The target was the La-type helix-turn-helix RNA-binding domain of LHP1, a protein from Cryptococcus neoformans var. grubii serotype A. The site was a largely helical surface, rich in aromatic side chains, together with neighbouring loops and the domain's N-terminal tail.

The target sequence: VPNLDPLRFYVLGQVEYYFSMQNLAMDFFLRQQMDSEGWIDIAMIASFNRIKSLTPETSIVRECMILSNYLEVREDKVRLSGAESHRWVLP

The starting binder, a 124-residue nanobody: QVQLQESGGGLVQPGSSLRLSCAASGFTFSDYFMHWVRQAPGKGPEWVSSISFIGSLSNYATSVKGRFSISRDNPSKTLYLQMNSLRPEDSAVYYCARPNDYLPFYNLEDLAYRGQGTQVTVSS

This is the structural model for those sequences.
Amino acid sequence: VPNLDPLRFYVLGQVEYYFSMQNLAMDFFLRQQMDSEGWIDIAMIASFNRIKSLTPETSIVRECMILSNYLEVREDKVRLSGAESHRWVLP
Amino acid sequence: QVQLQESGGGLVQPGSSLRLSCAASGFTFSDYFMHWVRQAPGKGPEWVSSISFIGSLSNYATSVKGRFSISRDNPSKTLYLQMNSLRPEDSAVYYCARPNDYLPFYNLEDLAYRGQGTQVTVSS
């Protein structure tokens, strides 16, 4: 498997952290942004300070998300893929 | 009081495998990318591999790609390096390293914390 360039390595690593079980268990702000099907606007994720410090371009963040085995991207939205997609939606 | 303790090194023949471990304490392990660096006698430090927070992404130096595999176990706060098809040029002290902060750098200068290291010697 080829290496990711450093920018994309860090962007995708950070995004996957936000969607990790460890983070989502504690990150009610992020869970509040989910719709009833688990979707969050990619622009919201791209606006986080740690992501902005890596890149100002939402398109790069979206491209990175597409590479993830953990995430599903549709249009301008992202969610956990598969069986986990609804797990963290708030009641 | 960040502490990193490497282990698993040894003297082996070319073609052998070794698995290095790094026990971490004094910080929230899962909040950091983790790295392996190595230093051979008379040479500067060399970056070997990096792994993302949750272990899903890894990068390798060209010299080790396809032979080495980095992994982590966040519940046990342990970083690993599986080294296969070892060569004499892999001989070095291996260090696990944590970056200075949340900064997204891959430069050796940004890897402020490391342990005492574990010696790997590959000799026929």
């Amino acid at each position: 498997v080829p290496n990711l360039d450093p920018l994309r390595f860090y962007v995708l690593g950070q995004v996957e952290y936000y969607f990790s079980m460890q983070n989502l268990a504690m990150d009610f702000f992020l869970r509040q942004q989910m719709d009833s099907e688990g979707w969050i606007d990619i622009a919201m994720i791209a606006s986080f300070n740690r992501i902005k410090s890596l890149t100002p371009e939402t398109s790069i963040v979206r491209e990175c998300m597409i590479l993830s085995n953990y995430l599903e991207v549709r249009e301008d939205k992202v969610r956990l893929s598969g069986a986990e997609s609804h797990r963290w939606v708030l009641p | 009081q960040v502490q990193l303790q490497e282990s698993g090194g040894g003297l082996v023949q070319p073609g052998s495998s070794l698995r290095l471990s790094c026990a971490a304490s004094g910080f929230t392990f899962s909040d950091y990318f983790m790295h392996w660096v190595r230093q051979a006698p008379g040479k500067g430090p060399e970056w070997v591999s990096s792994i993302s927070f949750i272990g899903s992404l890894s990068n390798y130096a060209t010299s080790v790609k396809g032979r080495f595999s980095i992994s982590r176990d966040n519940p046990s706060k342990t970083l690993y390096l599986q080294m296969n098809s070892l060569r004499p040029e892999d001989s070095a002290v291996y260090y696990c390293a944590r970056p200075n902060d949340y900064l997204p750098f891959y430069n050796l200068e940004d890897l402020a914390y490391r342990g005492q290291g574990t010696q790997v010697t590959v000799s026929s």

All structures and binding outcomes here were computed, and none was measured. Residues are numbered sequentially along each chain, not by an antibody scheme. Each trial changed the binder and was compared with the parent sequence, meaning the best design up to that point.

In the starting model, the binder's F33 in CDR1 lay against target F9, Y10 and G13. CDR2 ran along the same helix and reached the tail, while CDR3 met target P6, Y10, R50 and L54.

The first trial changed I to L at position 54, in CDR2, and computed binding went down. Isoleucine had rested against target E16, Y17 and S20, whereas leucine, which branches further from the backbone, lost Y17. In CDR3, the binder also gave up a backbone hydrogen bond to target Y10 and its contact with target P6, so the cost may have extended beyond the changed residue.

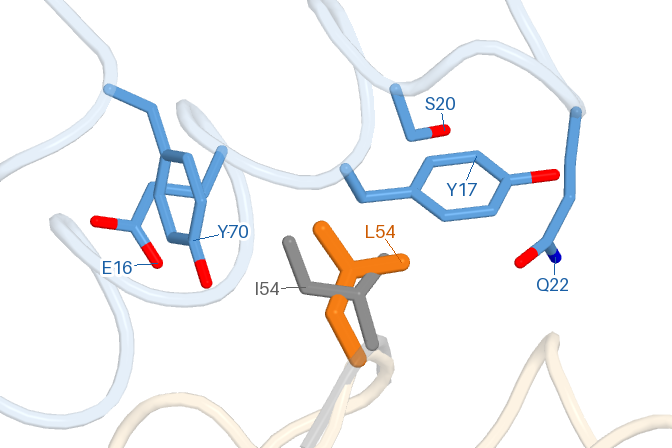
I to L at position 54, with the old side chain in gray, the new one in orange, and target residues including E16, Y17 and S20 in blue. The close-ups each come from a single predicted structure, whose polar contacts are dashed; a bond that most other predictions lack is treated as absent in the text.

With S to Y at position 52, also in CDR2, computed binding went down sharply. The serine had only grazed target F9 and G13, and the tyrosine variant could not be placed reliably on the target. A residue that makes little contact may still have little room, and a large ring probably did not fit.

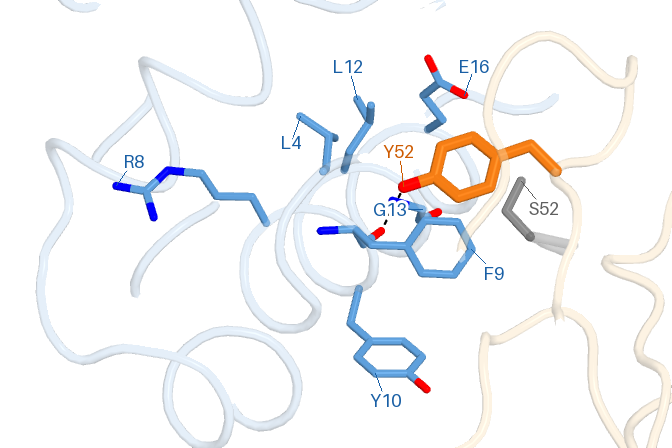
S to Y at position 52, near target F9, L12, G13 and E16.

Changing F to P at position 105, in CDR3, sent computed binding up. Phenylalanine had made a backbone hydrogen bond to target Y10, and proline lay against that tyrosine instead. Binder P104 gained contact with target P6, although binder I54 left target E16 and binder K65 lost its hydrogen bonds to the tail. Proline stiffens a loop and sits well on aromatic rings, either of which may have helped. This design became the parent sequence.

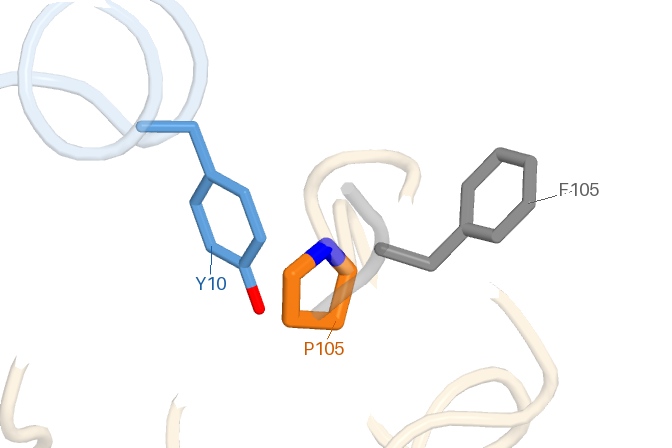
F to P at position 105, beside target Y10.

The next trial combined F to D at position 33, S to F at position 56 and N to W at position 59. Computed binding went far down, and no dependable complex emerged. In the parent sequence, F33 covered target F9, Y10 and G13, S56 hydrogen-bonded to target E16, and N59 hydrogen-bonded to the backbone of target L4. Putting a charge on an aromatic patch could have been costly, as could replacing small polar groups with rings, but the trial did not separate these effects.

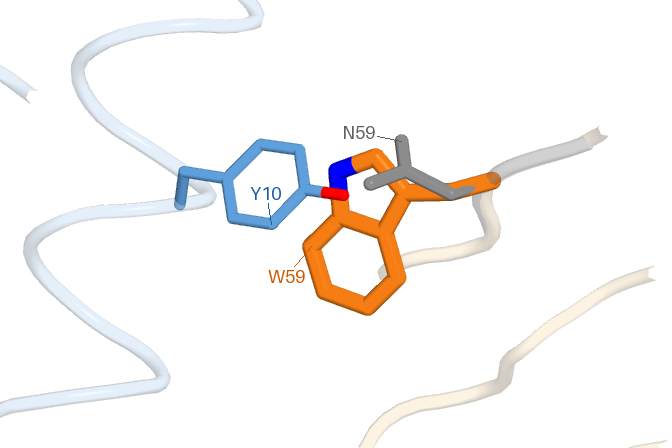
N to W at position 59 and target Y10, with the old binder laid onto the new pose.

I to L at position 54 was then tried with P105 in place, and computed binding stayed about level. Here isoleucine touched only target Y17, and leucine kept that contact while adding target Q22. Binder H35 also met target Y10. The change was not kept, but it showed that the same substitution could fare differently in a different background.

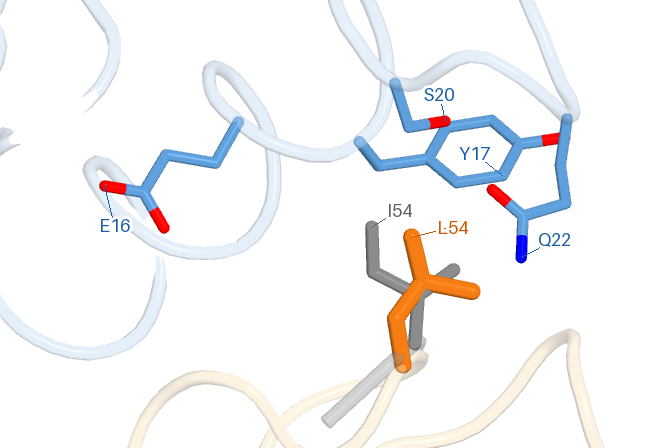
I to L at position 54, among target E16, Y17, S20 and Q22.

In CDR3, L to A at position 103, Y to F at position 106 and L to V at position 108 together brought computed binding down. Position 103 had only marginal contact before and after, and position 108 had nothing steady. Binder F106 kept target P6 and added Y10, and binder K65 regained its bonds to the tail. However, binder I54, Y102 and P104 came away from target Y17, R50 and P6, respectively. Trimming the leucines may have altered the loop's shape, though no single change could be blamed.

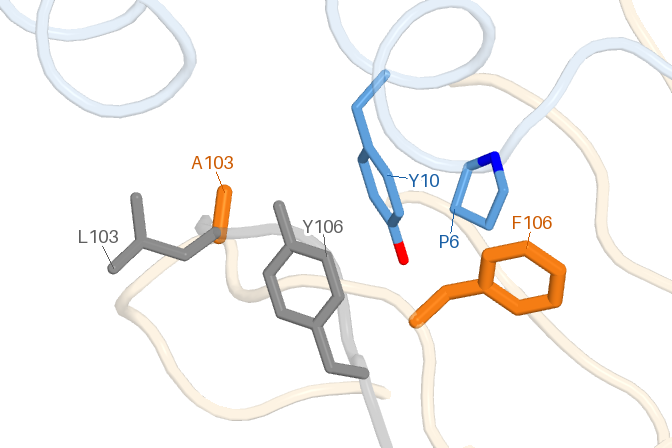
Y to F at position 106 and L to A at position 103 near target P6 and Y10, with the old binder laid onto the new pose.

In CDR2, F to P at position 53, I to L at position 54 and S to H at position 56 came together, and computed binding went up. Where phenylalanine had touched target Q14 and Y17, proline sat against G13 and Y17. Glycine leaves a hollow on a helix surface, which plausibly suited this compact ring. The leucine spanned target E16, Y17 and S20, while histidine preserved serine's hydrogen bond to target E16 and its contact with Y70. Binder D31 gained a hydrogen bond to target Y17, and binder K65 bonded to the tail again. All three changes were carried forward, with the credit belonging to the set.

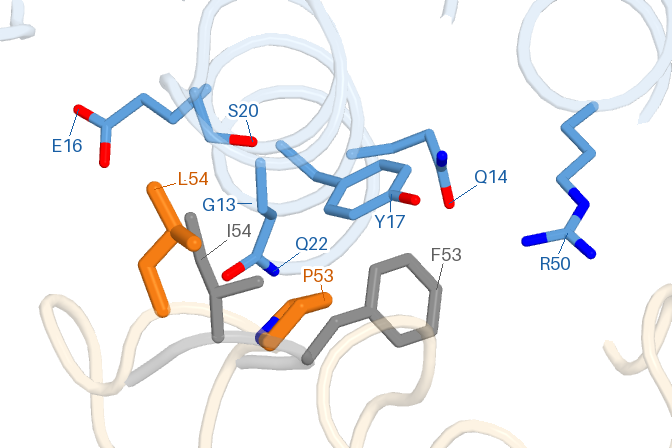
I to L at position 54 and F to P at position 53, facing target G13, Q14, E16, Y17 and S20.

Made alone, Y to F at position 106 left computed binding about where it was. Removing the hydroxyl cost a hydrogen bond to the backbone of target L7, while the ring kept target P6 and added target Y10 and L54. Elsewhere, the backbone of binder D101 bonded to target R50, and binder K65 lost its bond to target N3. Gains and losses seemed to cancel, and the tyrosine stayed.

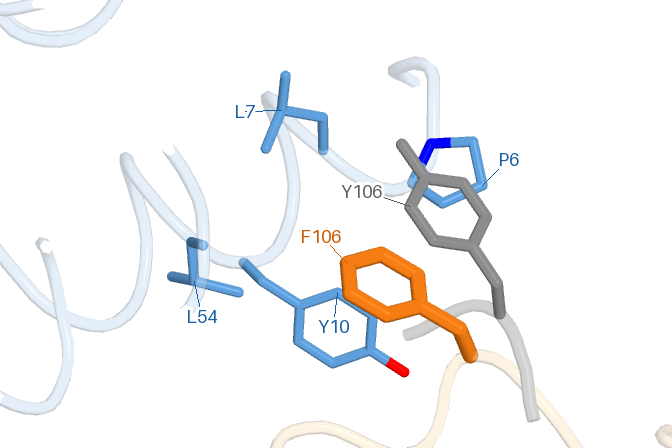
Y to F at position 106, with target P6, L7, Y10 and L54.

After H to N at position 56, computed binding went down. Asparagine still hydrogen-bonded to target E16 but no longer lay against target Y70, and binder L54 lost its hold on target E16, Y17 and S20. New hydrogen bonds from CDR1 to target Y17 and R50 apparently did not make up for the lost packing.

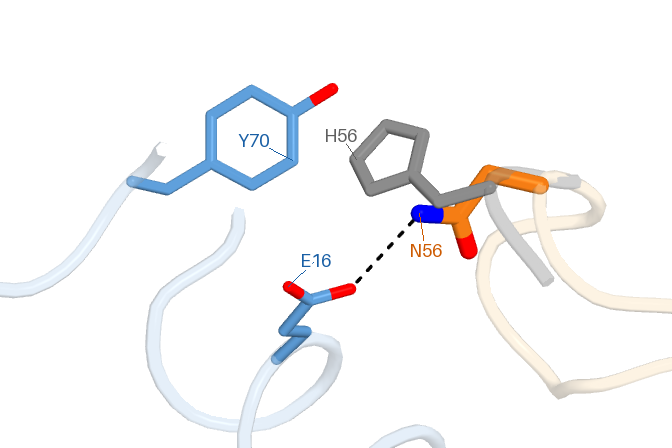
H to N at position 56, beside target E16 and Y70.

Changing P to K at position 53 took computed binding down as well. Lysine exchanged proline's fit against target G13 and Y17 for a hydrogen bond to Q14, and brought its positive charge close to that of target R50. Binder D31 lost its bond to target Y17, and binder L54 left target E16 and S20. Charge repulsion and looser packing were both plausible causes.

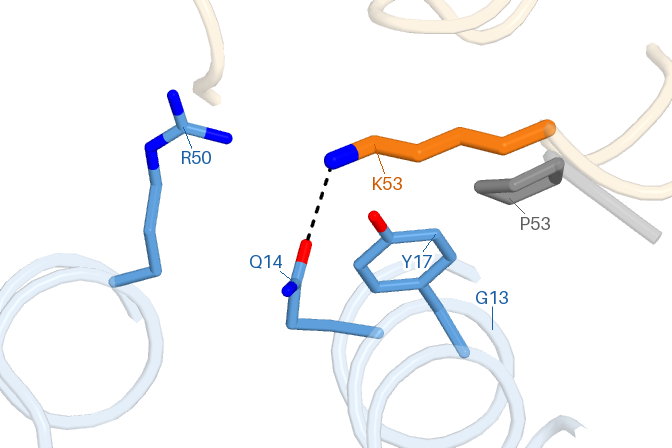
P to K at position 53, with target G13, Q14, Y17 and R50.

H to S at position 56 restored the starting residue, and computed binding held roughly steady. Serine kept both the hydrogen bond to target E16 and the contact with Y70, while binder L54 traded target Y17 for Y70. Histidine remained in the parent sequence, though it had probably not been essential to the earlier CDR2 gain.

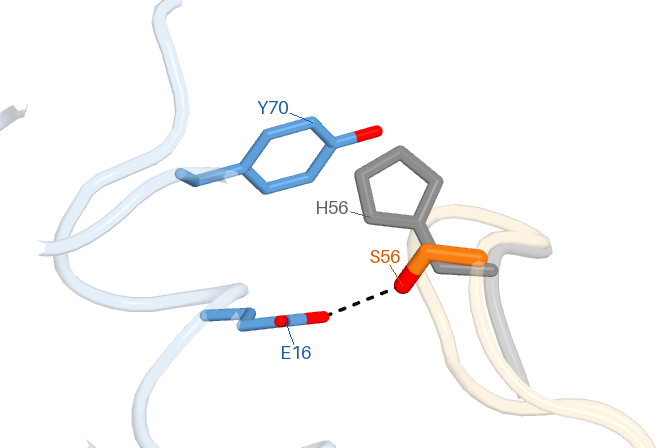
H to S at position 56, beside target E16 and Y70.

F to M at position 33 drove computed binding down steeply. The phenylalanine had nestled among target F9, Y10, G13 and Q14, and with methionine the model found no trustworthy arrangement. Since methionine is also hydrophobic, this suggested that the patch needed the flat, rigid shape of a ring.

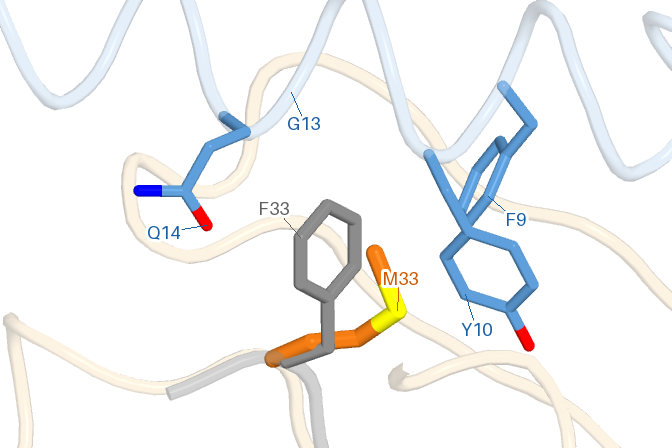
F to M at position 33, among target F9, Y10, G13 and Q14.

With L to I at position 57, in CDR2, computed binding was essentially unchanged. Isoleucine kept target F9 and L12 but lost L4. Binder L54 and H56 added packing against target Y70 and E16, respectively, while binder K65 swapped its hydrogen bonds for simple contact with target N3. This hydrophobic patch seemed to accept either isomer, and leucine was retained.

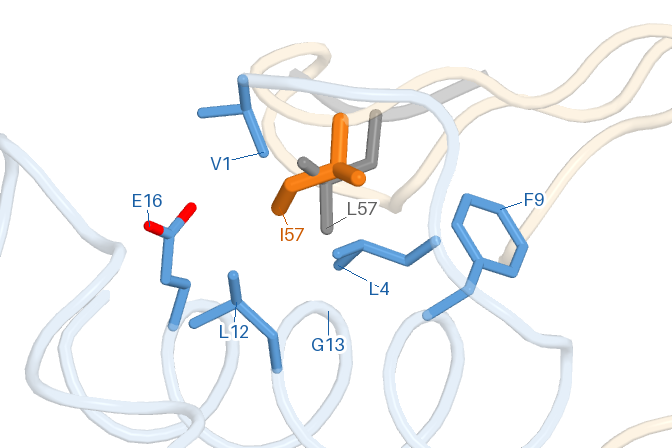
L to I at position 57, near target L4, F9 and L12.

Another trial joined S to H at position 52, P to M at position 104 and P to S at position 105. Computed binding went down a long way, leaving no reliable structure to inspect. In the parent sequence, S52 brushed target F9 and G13, P104 brushed target L54, and P105 rested on target Y10. Crowding at position 52 or a floppier CDR3 could each have contributed.

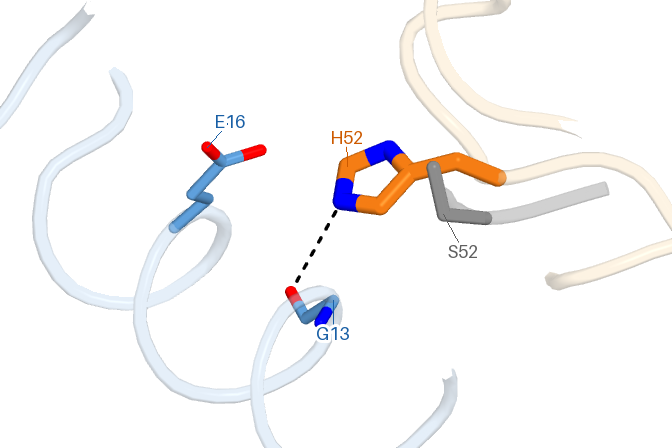
S to H at position 52, near target G13 and E16.

Following L to Y at position 54, computed binding went down. Leucine had covered target E16, Y17 and S20, but tyrosine met only S20. The backbone of binder D31 gained a hydrogen bond to target R50, yet the large, flat ring appeared to follow this stretch of surface less well than a branched aliphatic side chain.

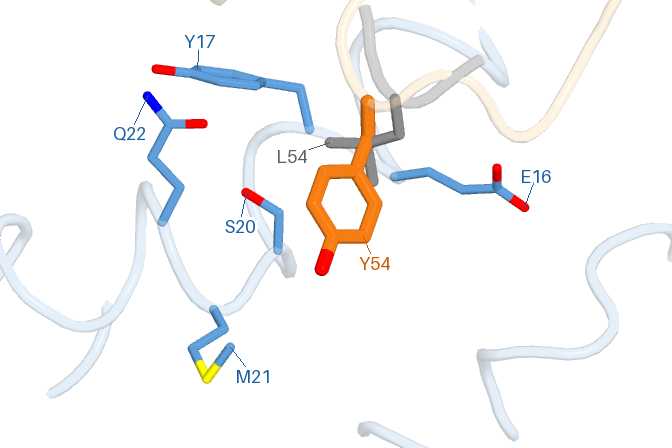
L to Y at position 54, with target E16, Y17, S20, M21 and Q22.

S to L at position 52 sent computed binding far down. Serine's light touch on target F9 and G13 gave way to a complex that could not be modelled with confidence. Since leucine fared as tyrosine had, the likely problem was bulk so close to the target helix.

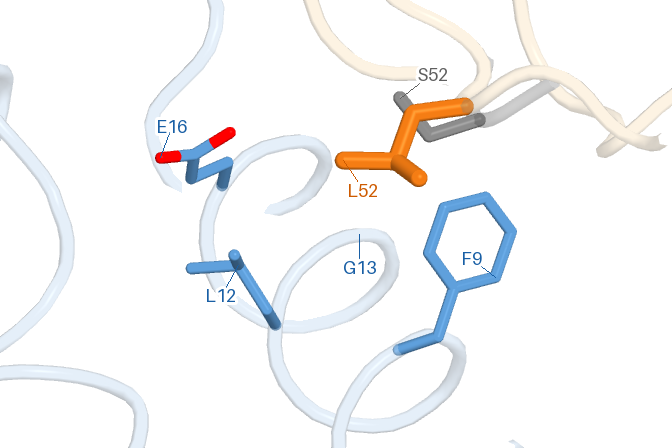
S to L at position 52, near target F9, L12, G13 and E16.

With D to V at position 31, in CDR1, computed binding went up. Aspartate had both touched target Y17 and hydrogen-bonded to it, and valine kept only the packing. The contacts alone did not explain the gain. One possibility is that valine could cover the ring without the cost of stripping water from a charged group. The change was kept.

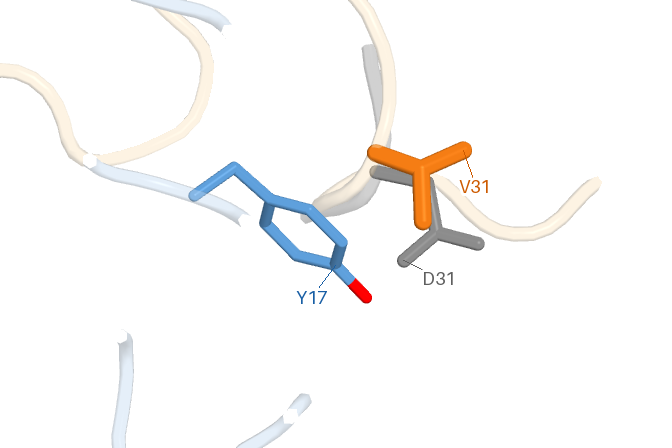
D to V at position 31, beside target Y17.

That design was the best overall, with computed binding far above the start and a confidently predicted interface. It carried D to V at position 31, F to P at position 53, I to L at position 54, S to H at position 56 and F to P at position 105.

The final sequence: QVQLQESGGGLVQPGSSLRLSCAASGFTFSVYFMHWVRQAPGKGPEWVSSISPLGHLSNYATSVKGRFSISRDNPSKTLYLQMNSLRPEDSAVYYCARPNDYLPPYNLEDLAYRGQGTQVTVSS

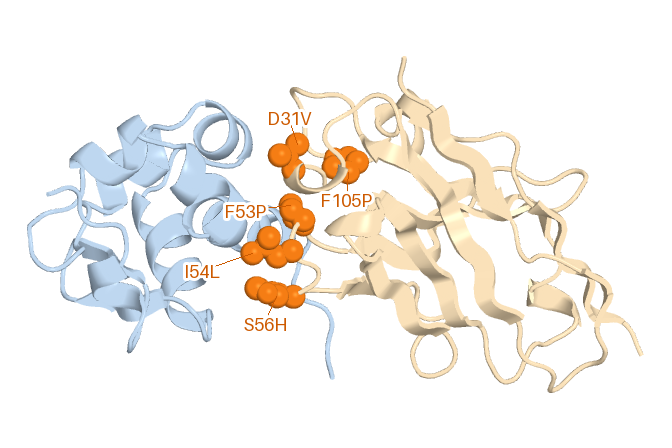
The whole final complex, with the target in pale blue, the binder in pale orange and the side chains that differ from the start as orange spheres.

The predictions favored a binder that fitted closely along the target helix from F9 to Y17. At the centre, they preferred phenylalanine at binder position 33 and a small serine at 52. Around target Y17, they favored compact nonpolar side chains: valine at binder position 31, and proline at 53 alongside leucine at 54. Binder position 56 accepted serine or histidine, each bonding to target E16 while touching Y70, and position 57 accepted leucine or isoleucine against target F9 and L12. In CDR3, proline at 105 was favored against target Y10. Binder N59, Y60 and K65 supplied hydrogen bonds to the target's tail, though none was tested alone.

The predictions argued most strongly against adding bulk at binder position 52 or removing the ring at 33. They also disfavored lysine at 53 near target R50, tyrosine at 54 and asparagine at 56, each of which gave up packing along the helix even as new hydrogen bonds formed.